A tyrosine sits on a loop of the target, just ahead of a run of acidic residues. Its ring offers a binder a flat surface to lean on, and its hydroxyl a partner for hydrogen bonds. The target is a SiaC family regulatory phosphoprotein domain-containing protein from Flavobacteriales, possibly just one domain of it, and the binder is a nanobody.

Target sequence: MKFHNLCIGTNGSFEVYQKITNLLGVNPNEEEGFEIWTYQVVTYEEDEYFDYINAFLNLLEPNFEKLKDLNIYQEDVTIWLFYEYEKQCSMSFNPQETKRLGESGVSLNIDCIKKEIYK

Starting nanobody: QVQLVESGGGLVQAGGSLRLSCAASGFTFKTIDMHWYRQAPGKEREWVAAITPVDGTTHYADSVKGRFTISRDNAKNTVYLQMNSLKPEDTAVYYCNVYLLSRDRRMTAYWGQGTQVTVSA

Computed backbone of the complex, before any changes:
Amino acid sequence: MKFHNLCIGTNGSFEVYQKITNLLGVNPNEEEGFEIWTYQVVTYEEDEYFDYINAFLNLLEPNFEKLKDLNIYQEDVTIWLFYEYEKQCSMSFNPQETKRLGESGVSLNIDCIKKEIYK
Amino acid sequence: QVQLVESGGGLVQAGGSLRLSCAASGFTFKTIDMHWYRQAPGKEREWVAAITPVDGTTHYADSVKGRFTISRDNAKNTVYLQMNSLKPEDTAVYYCNVYLLSRDRRMTAYWGQGTQVTVSA
């Protein structure tokens, strides 16, 4: 399965946390408290490919100026892929999304996690 | 502190049914995907089913499709696994699981203690 996360640092402000929710119009995951605002989309092997880079940039790009008004800059925003795999962790990136991501100033982080064998 | 407590396991004859429950605490249950795994003796732990938080979309391993049903009750912070048409191959310890993002930006798996399901021929 794949976990696609949009993570935004709030500098520990619950007010900023709530404003991000209202601004982006999506419900965050709340398990980390309010220091990091996290929106997650999980896909399973039977699901269609989720275009998370473009989907998350579609949320962010109209709102960069308002995020700056909250003291949120591109270095506070990270896109994560957590790829839990059985045999092979394969991915590809087309030139258009790579260019768009680079121009956004938003980081992409990838963690390939082999399914654990628990004792 | 994250806690997952499974219950409802037992001994059942082939063709029978069981309903497992998992009580969850220590995280915001209503915003997170919940999972069932199982582990048979001497085998790797395998994924069984998942349920999404918002629309309740369900996913199943091929080995259990049409026989097992995952569900959730967000008011009770509880996830369920209805197991029908049980086979001896379904004999395992069944685990409730959640993946949470930790403060160091690592995805961490949390597990209950498990509940034993034994299906006799």

Numbering runs sequentially along each chain, without an antibody scheme. The tyrosine is target Tyr44, and beside it lie strands bearing target Phe3, Trp80 and Phe82. Every structure here is computed, and each mutation's effect is inferred from a predicted interface rather than measured.

## Design 1: positions 27, 33 and 102

The combination F27R, D33V and S102T comes out behind the start in the prediction. Of the original residues, only Asp33 in CDR1 has steady contacts, touching target Val42 and hydrogen-bonding to target Tyr44. Valine cannot make that bond, which may matter, but the model places the variant too uncertainly to tell.

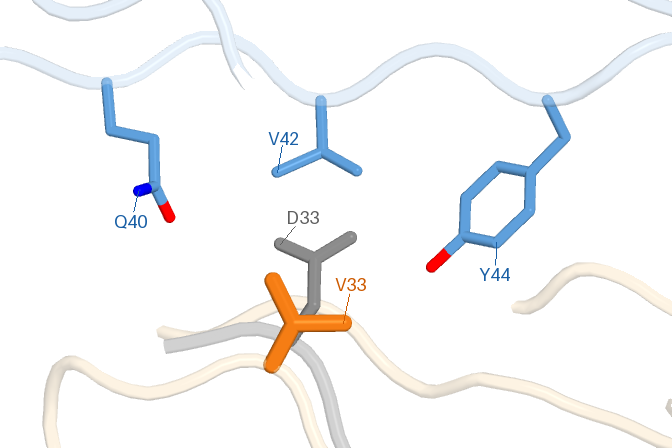
D33V near target Gln40, Val42 and Tyr44, with the old side chain gray, the new one orange and target residues blue. The close-ups each come from a single predicted structure, whose polar contacts are dashed; the text follows the consensus of the predictions, so the two can differ.

## Design 2: position 59

H59V alone is predicted to be strongly deleterious. His59 in CDR2 rests against target Tyr44 and Glu46 and hydrogen-bonds to the latter. Valine has neither the ring nor the polar atoms, a likely reason that no reliable complex emerges.

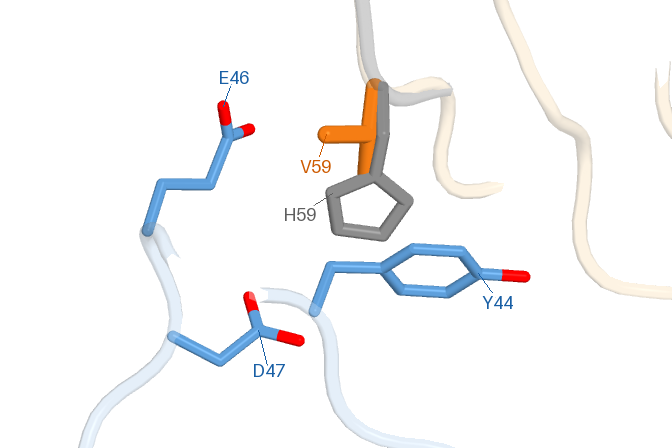
H59V laid onto the earlier design's pose, beside target Tyr44, Glu46 and Asp47.

## Design 3: positions 30, 32 and 59

With K30S, I32H and H59Y, the nanobody is predicted to bind more tightly, and it becomes the best design so far. Tyr59 keeps the contacts with target Tyr44 and Glu46, and its hydrogen bond now goes to target Asp47. In CDR1, position 30 remains uninvolved, while His32 only grazes target Asn29 and Glu30. The longer reach of tyrosine is a plausible cause, though the mutations are not separated.

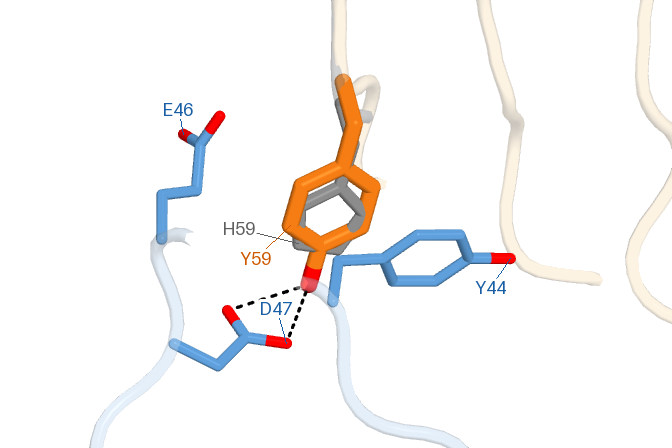
H59Y beside target Tyr44, Glu46 and Asp47.

## Design 4: positions 31 and 33

Together, T31R and D33M fall far behind the best design so far in the prediction. Thr31 in CDR1 only brushes target Asn29 and Glu30, whereas Asp33 bonds to target Tyr44. Methionine is a poor substitute for that polar group, but without a trustworthy pose either mutation could be responsible.

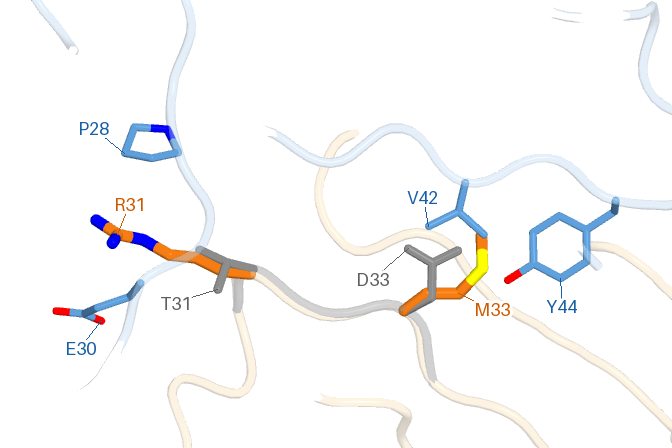
T31R and D33M laid onto the earlier design's pose, near target Pro28, Glu30, Val42 and Tyr44.

## Design 5: positions 31 and 50

The pair T31I and A50Q is expected to give a much weaker binder. Ala50 in CDR2 lies against target Tyr44, where glutamine may not fit, and Ile31 removes a hydroxyl near a polar target loop. The model settles on no clear arrangement.

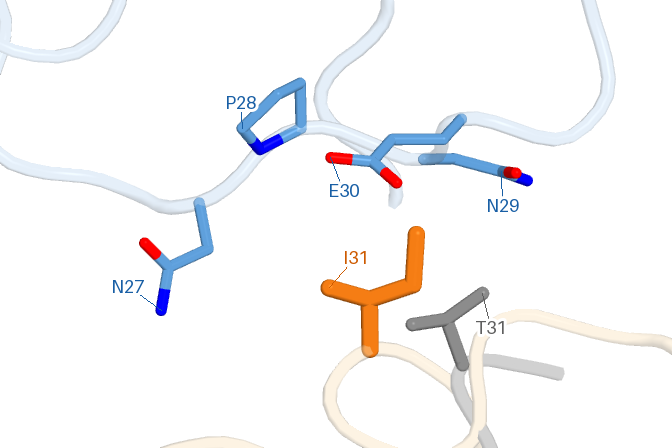
T31I near target Asn27, Pro28, Asn29 and Glu30.

## Design 6: position 105

R105M is predicted to be beneficial and is carried forward. Arg105 in CDR3 lies against target Ile36 and Trp80 and hydrogen-bonds to target Thr78. Methionine gives up that bond, keeps both nonpolar contacts and adds target Cys7. This single mutation suggests that the patch suits a flexible, uncharged side chain better than a charged one.

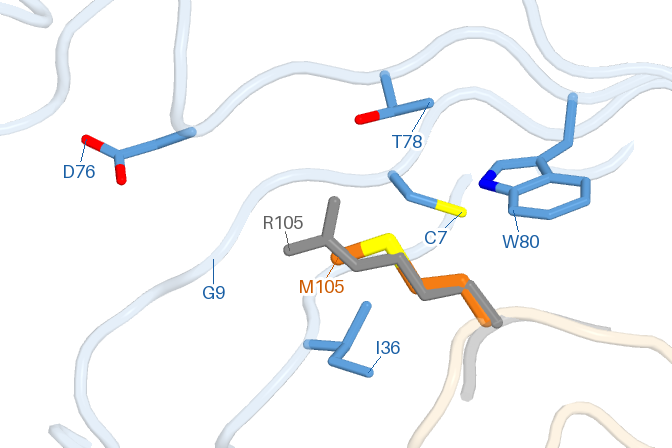
R105M among target Cys7, Ile36, Thr78 and Trp80.

## Design 7: positions 59, 101 and 105

Combining Y59N, L101F and M105V is predicted to weaken binding greatly, and the pose becomes uncertain. Asn59 removes the ring beside target Tyr44, Phe101 enlarges a CDR3 leucine that touches target Glu31 and Thr38, and Val105 shortens the reach toward target Trp80. Any of these could contribute.

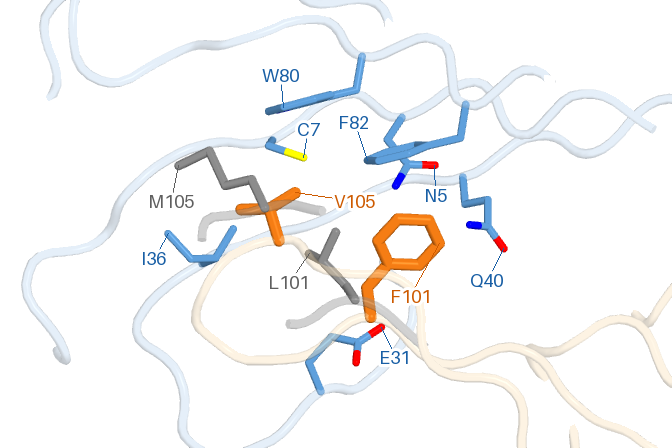
L101F and M105V near target Cys7, Glu31, Trp80 and Phe82.

## Design 8: positions 102 and 105

S102F with M105W comes out far behind in the prediction. Trp105 touches target Cys7, Ile36 and Trp80 just as methionine does, while Phe102 in CDR3 loses serine's glancing contact with target Ile36. Target Phe82 trades binder Tyr99 for Leu101. The added bulk may shift the loop, but the contacts do not explain so large a loss.

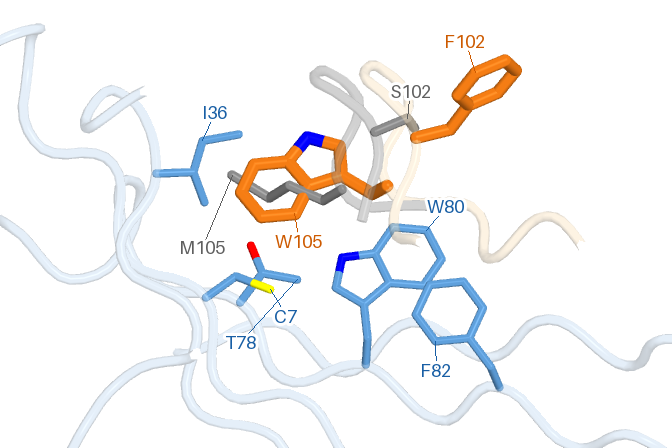
M105W and S102F near target Cys7, Ile36, Trp80 and Phe82.

## Design 9: positions 59 and 105

A nanobody carrying Y59L and M105F is expected to be a far weaker binder, and it has no dependable pose. Leucine cannot reproduce the bond from Tyr59 to target Asp47. Phenylalanine is nonpolar like Met105, but its rigid ring may adapt less well to the patch around target Trp80.

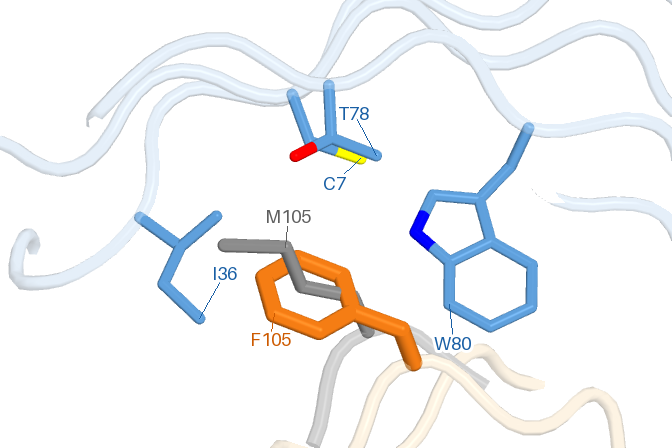
M105F near target Cys7, Ile36, Thr78 and Trp80.

## Design 10: positions 52 and 55

T52S and D55G come out ahead in the prediction, and both are kept. Neither CDR2 position steadily touches the target, before or after. Elsewhere, binder Arg103 gains a salt bridge to target Glu35, framework Trp111 gains a hydrogen bond to target Tyr118, and Leu101 replaces Tyr99 against target Phe82. Contacts with target Thr38 and Ile36 are lost. Any benefit seems indirect, perhaps from a freer loop or less negative charge facing an acidic target.

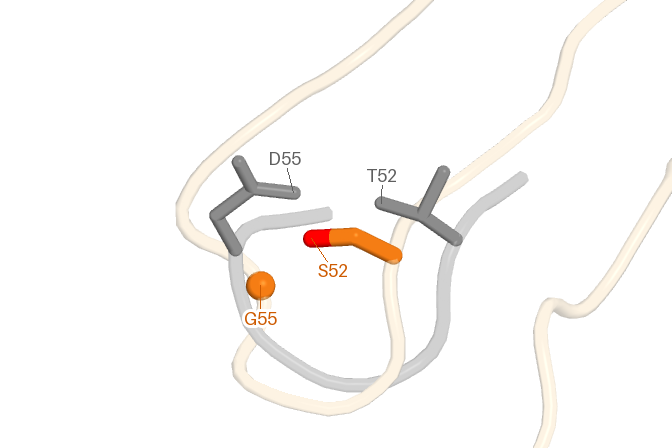
T52S and D55G, with no target residue close enough to be drawn.

## Design 11: positions 99 and 101

Y99K plus L101P is predicted to be highly deleterious. Tyr99 in CDR3 covers target Met1 and Phe3 and hydrogen-bonds to target Glu84, while Leu101 meets target Phe82. Lysine could pair with the glutamate but lacks the ring, and proline may distort the loop. The complex is too uncertain to distinguish these effects.

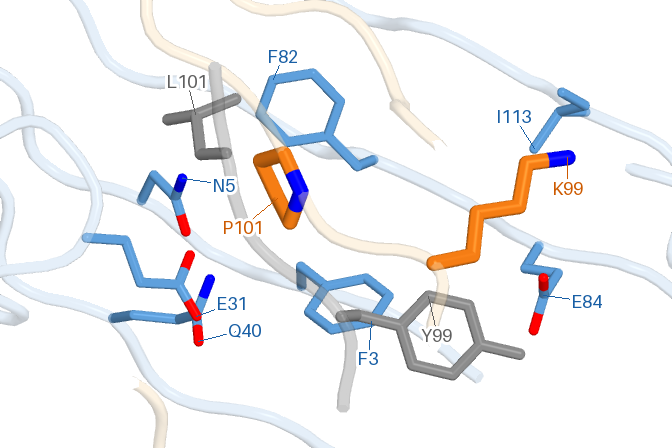
L101P and Y99K near target Phe3, Phe82 and Glu84.

## Design 12: positions 33 and 54

D33N and V54N yield a nanobody expected to be a stronger binder, now the best design so far. Asn33 touches target Val42 and bonds to target Tyr44 just as aspartate does, and position 54 in CDR2 still has no steady partner. The contacts therefore leave the gain unexplained. Shedding a negative charge while keeping the shape is one possibility.

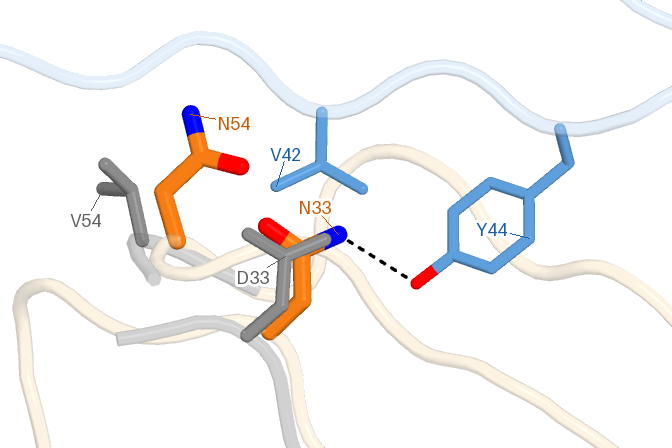
D33N and V54N, with target Val42 and Tyr44.

## Design 13: positions 50 and 99

Introducing A50V and Y99K puts the design far behind in the prediction, with no convincing pose. Valine adds branching where Ala50 meets target Tyr44, and lysine again removes the ring over target Met1 and Phe3. Crowding and lost aromatic contact are both plausible.

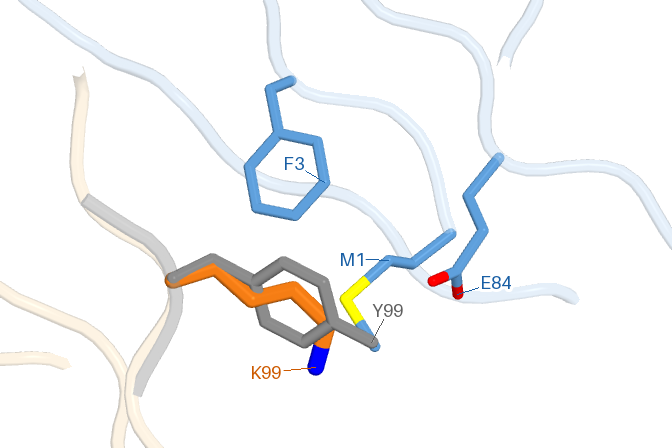
Y99K laid onto the earlier design's pose, near target Met1, Phe3 and Glu84.

## Design 14: positions 59, 103 and 107

With Y59N, R103K and M107V, binding is predicted to be much weaker. In CDR3, Lys103 preserves the salt bridge to target Glu35, and Val107 still meets target Phe3 and Phe82. Asn59, however, retains only target Tyr44, losing Glu46 and Asp47. Binder Thr28 and Asn33 also lose hydrogen bonds, and His35 leaves target Met1. The shortened residue 59 is the most visible suspect, though not a proven one.

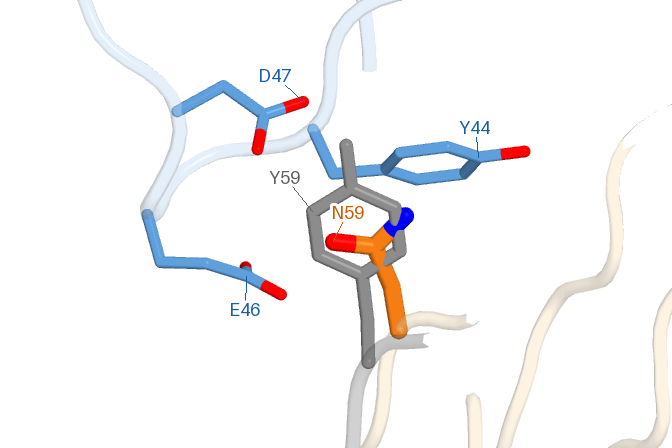
Y59N beside target Tyr44, Glu46 and Asp47.

## Design 15: positions 35, 101 and 107

The set H35L, L101V and M107P is predicted to be severely deleterious. His35 in CDR1 touches target Met1 and hydrogen-bonds to target Tyr44, a bond leucine cannot make. Valine and proline shorten the side chains facing target Phe82 and Phe3. With the placement unresolved, these remain possible causes.

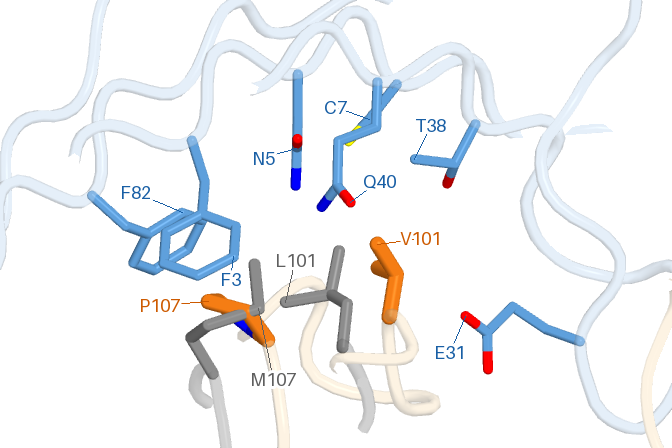
L101V and M107P near target Phe3, Thr38 and Phe82.

## Design 16: positions 99 and 107

Y99I and M107A are expected to make a much weaker binder. Both original residues touch target Phe3, so shrinking them probably uncovers this nonpolar surface, and isoleucine cannot bond to target Glu84. The model finds no secure fit.

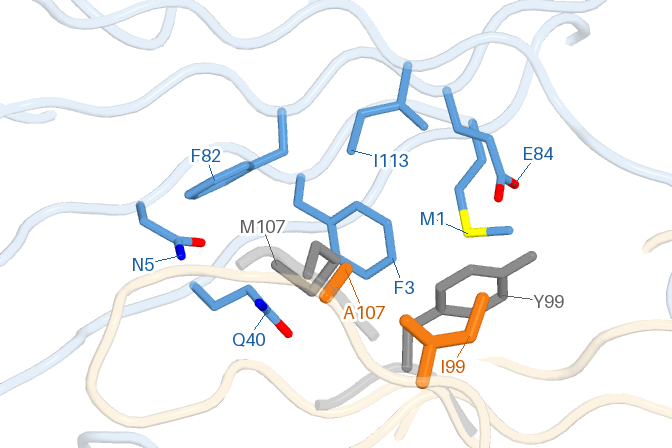
Y99I and M107A near target Met1, Phe3, Phe82 and Glu84.

## Design 17: positions 28, 33 and 103

Taken together, T28N, N33Q and R103L come out far behind in the prediction. Asn28 in CDR1 keeps a hydrogen bond to target Glu30 but loses threonine's backbone bond and close fit there. Gln33 still touches target Val42 yet misses the bond to target Tyr44, suggesting that length matters even with the same amide. Leu103 exchanges the salt bridge to target Glu35 for a faint touch on target Ile36.

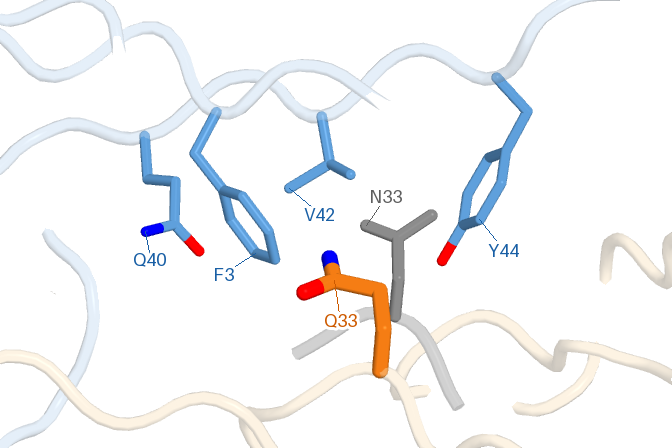
N33Q near target Phe3, Gln40, Val42 and Tyr44.

## Design 18: positions 59 and 101

The variant with Y59Q and L101Y is predicted to bind far more weakly and cannot be placed reliably. Glutamine can form hydrogen bonds but offers target Tyr44 no ring. Tyrosine may be too bulky where Leu101 meets target Phe82.

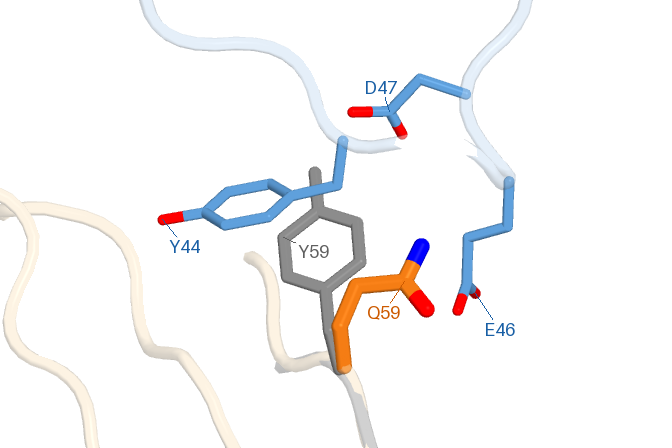
Y59Q laid onto the earlier design's pose, beside target Tyr44, Glu46 and Asp47.

## Design 19: positions 35 and 99

H35R and Y99L leave the nanobody far behind in the prediction, without a credible pose. Arginine may be too long for the place His35 occupies against target Met1 and Tyr44. Leucine stays nonpolar but gives up the ring of Tyr99 and its bond to target Glu84.

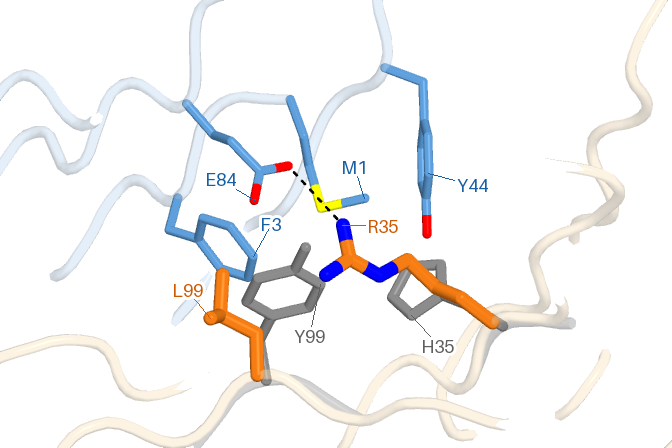
Y99L and H35R near target Met1, Phe3, Tyr44 and Glu84.

## What the target favors

The best design overall is Design 12, which carries K30S, I32H, D33N, T52S, V54N, D55G, H59Y and R105M. It comes out far ahead of the start in the prediction, and its interface is modelled with confidence.

Final nanobody: QVQLVESGGGLVQAGGSLRLSCAASGFTFSTHNMHWYRQAPGKEREWVAAISPNGGTTYYADSVKGRFTISRDNAKNTVYLQMNSLKPEDTAVYYCNVYLLSRDMRMTAYWGQGTQVTVSA

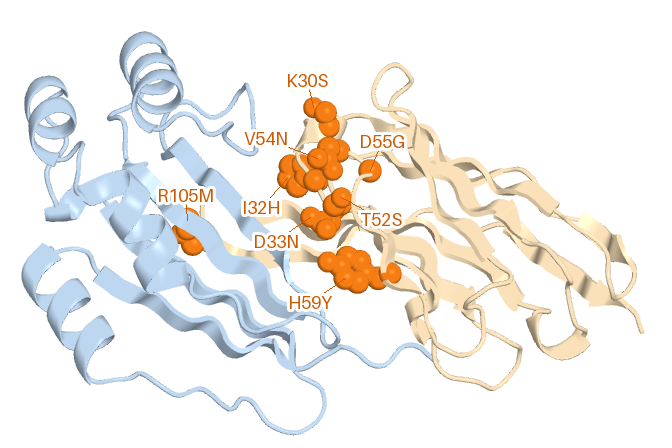
The final complex, with the target pale blue, the binder pale orange and side chains that differ from the start as orange spheres.

Around target Tyr44, the predictions favor binder Asn33 and His35 as compact hydrogen-bonding partners, a small Ala50, and a polar aromatic residue at 59, preferably tyrosine, which reaches target Asp47.

Over the target's strands, they favor binder Tyr99 against target Met1, Phe3 and Glu84, with flexible nonpolar side chains nearby: Leu101 and Met107 at target Phe82, and Met105 at target Cys7 and Trp80. At the edges, binder Thr28 bonds to target Glu30, a positive residue at 103 pairs with target Glu35, and framework Gln39, Arg45 and Trp111 hold target Tyr118.

The predictions argue against losing the rings at binder positions 35, 59 and 99, lengthening 33 or making it nonpolar, enlarging 50, and placing aromatic rings or proline at the nonpolar CDR3 positions. Only H59V and R105M are tested alone, so the other preferences are inferences from combined mutations.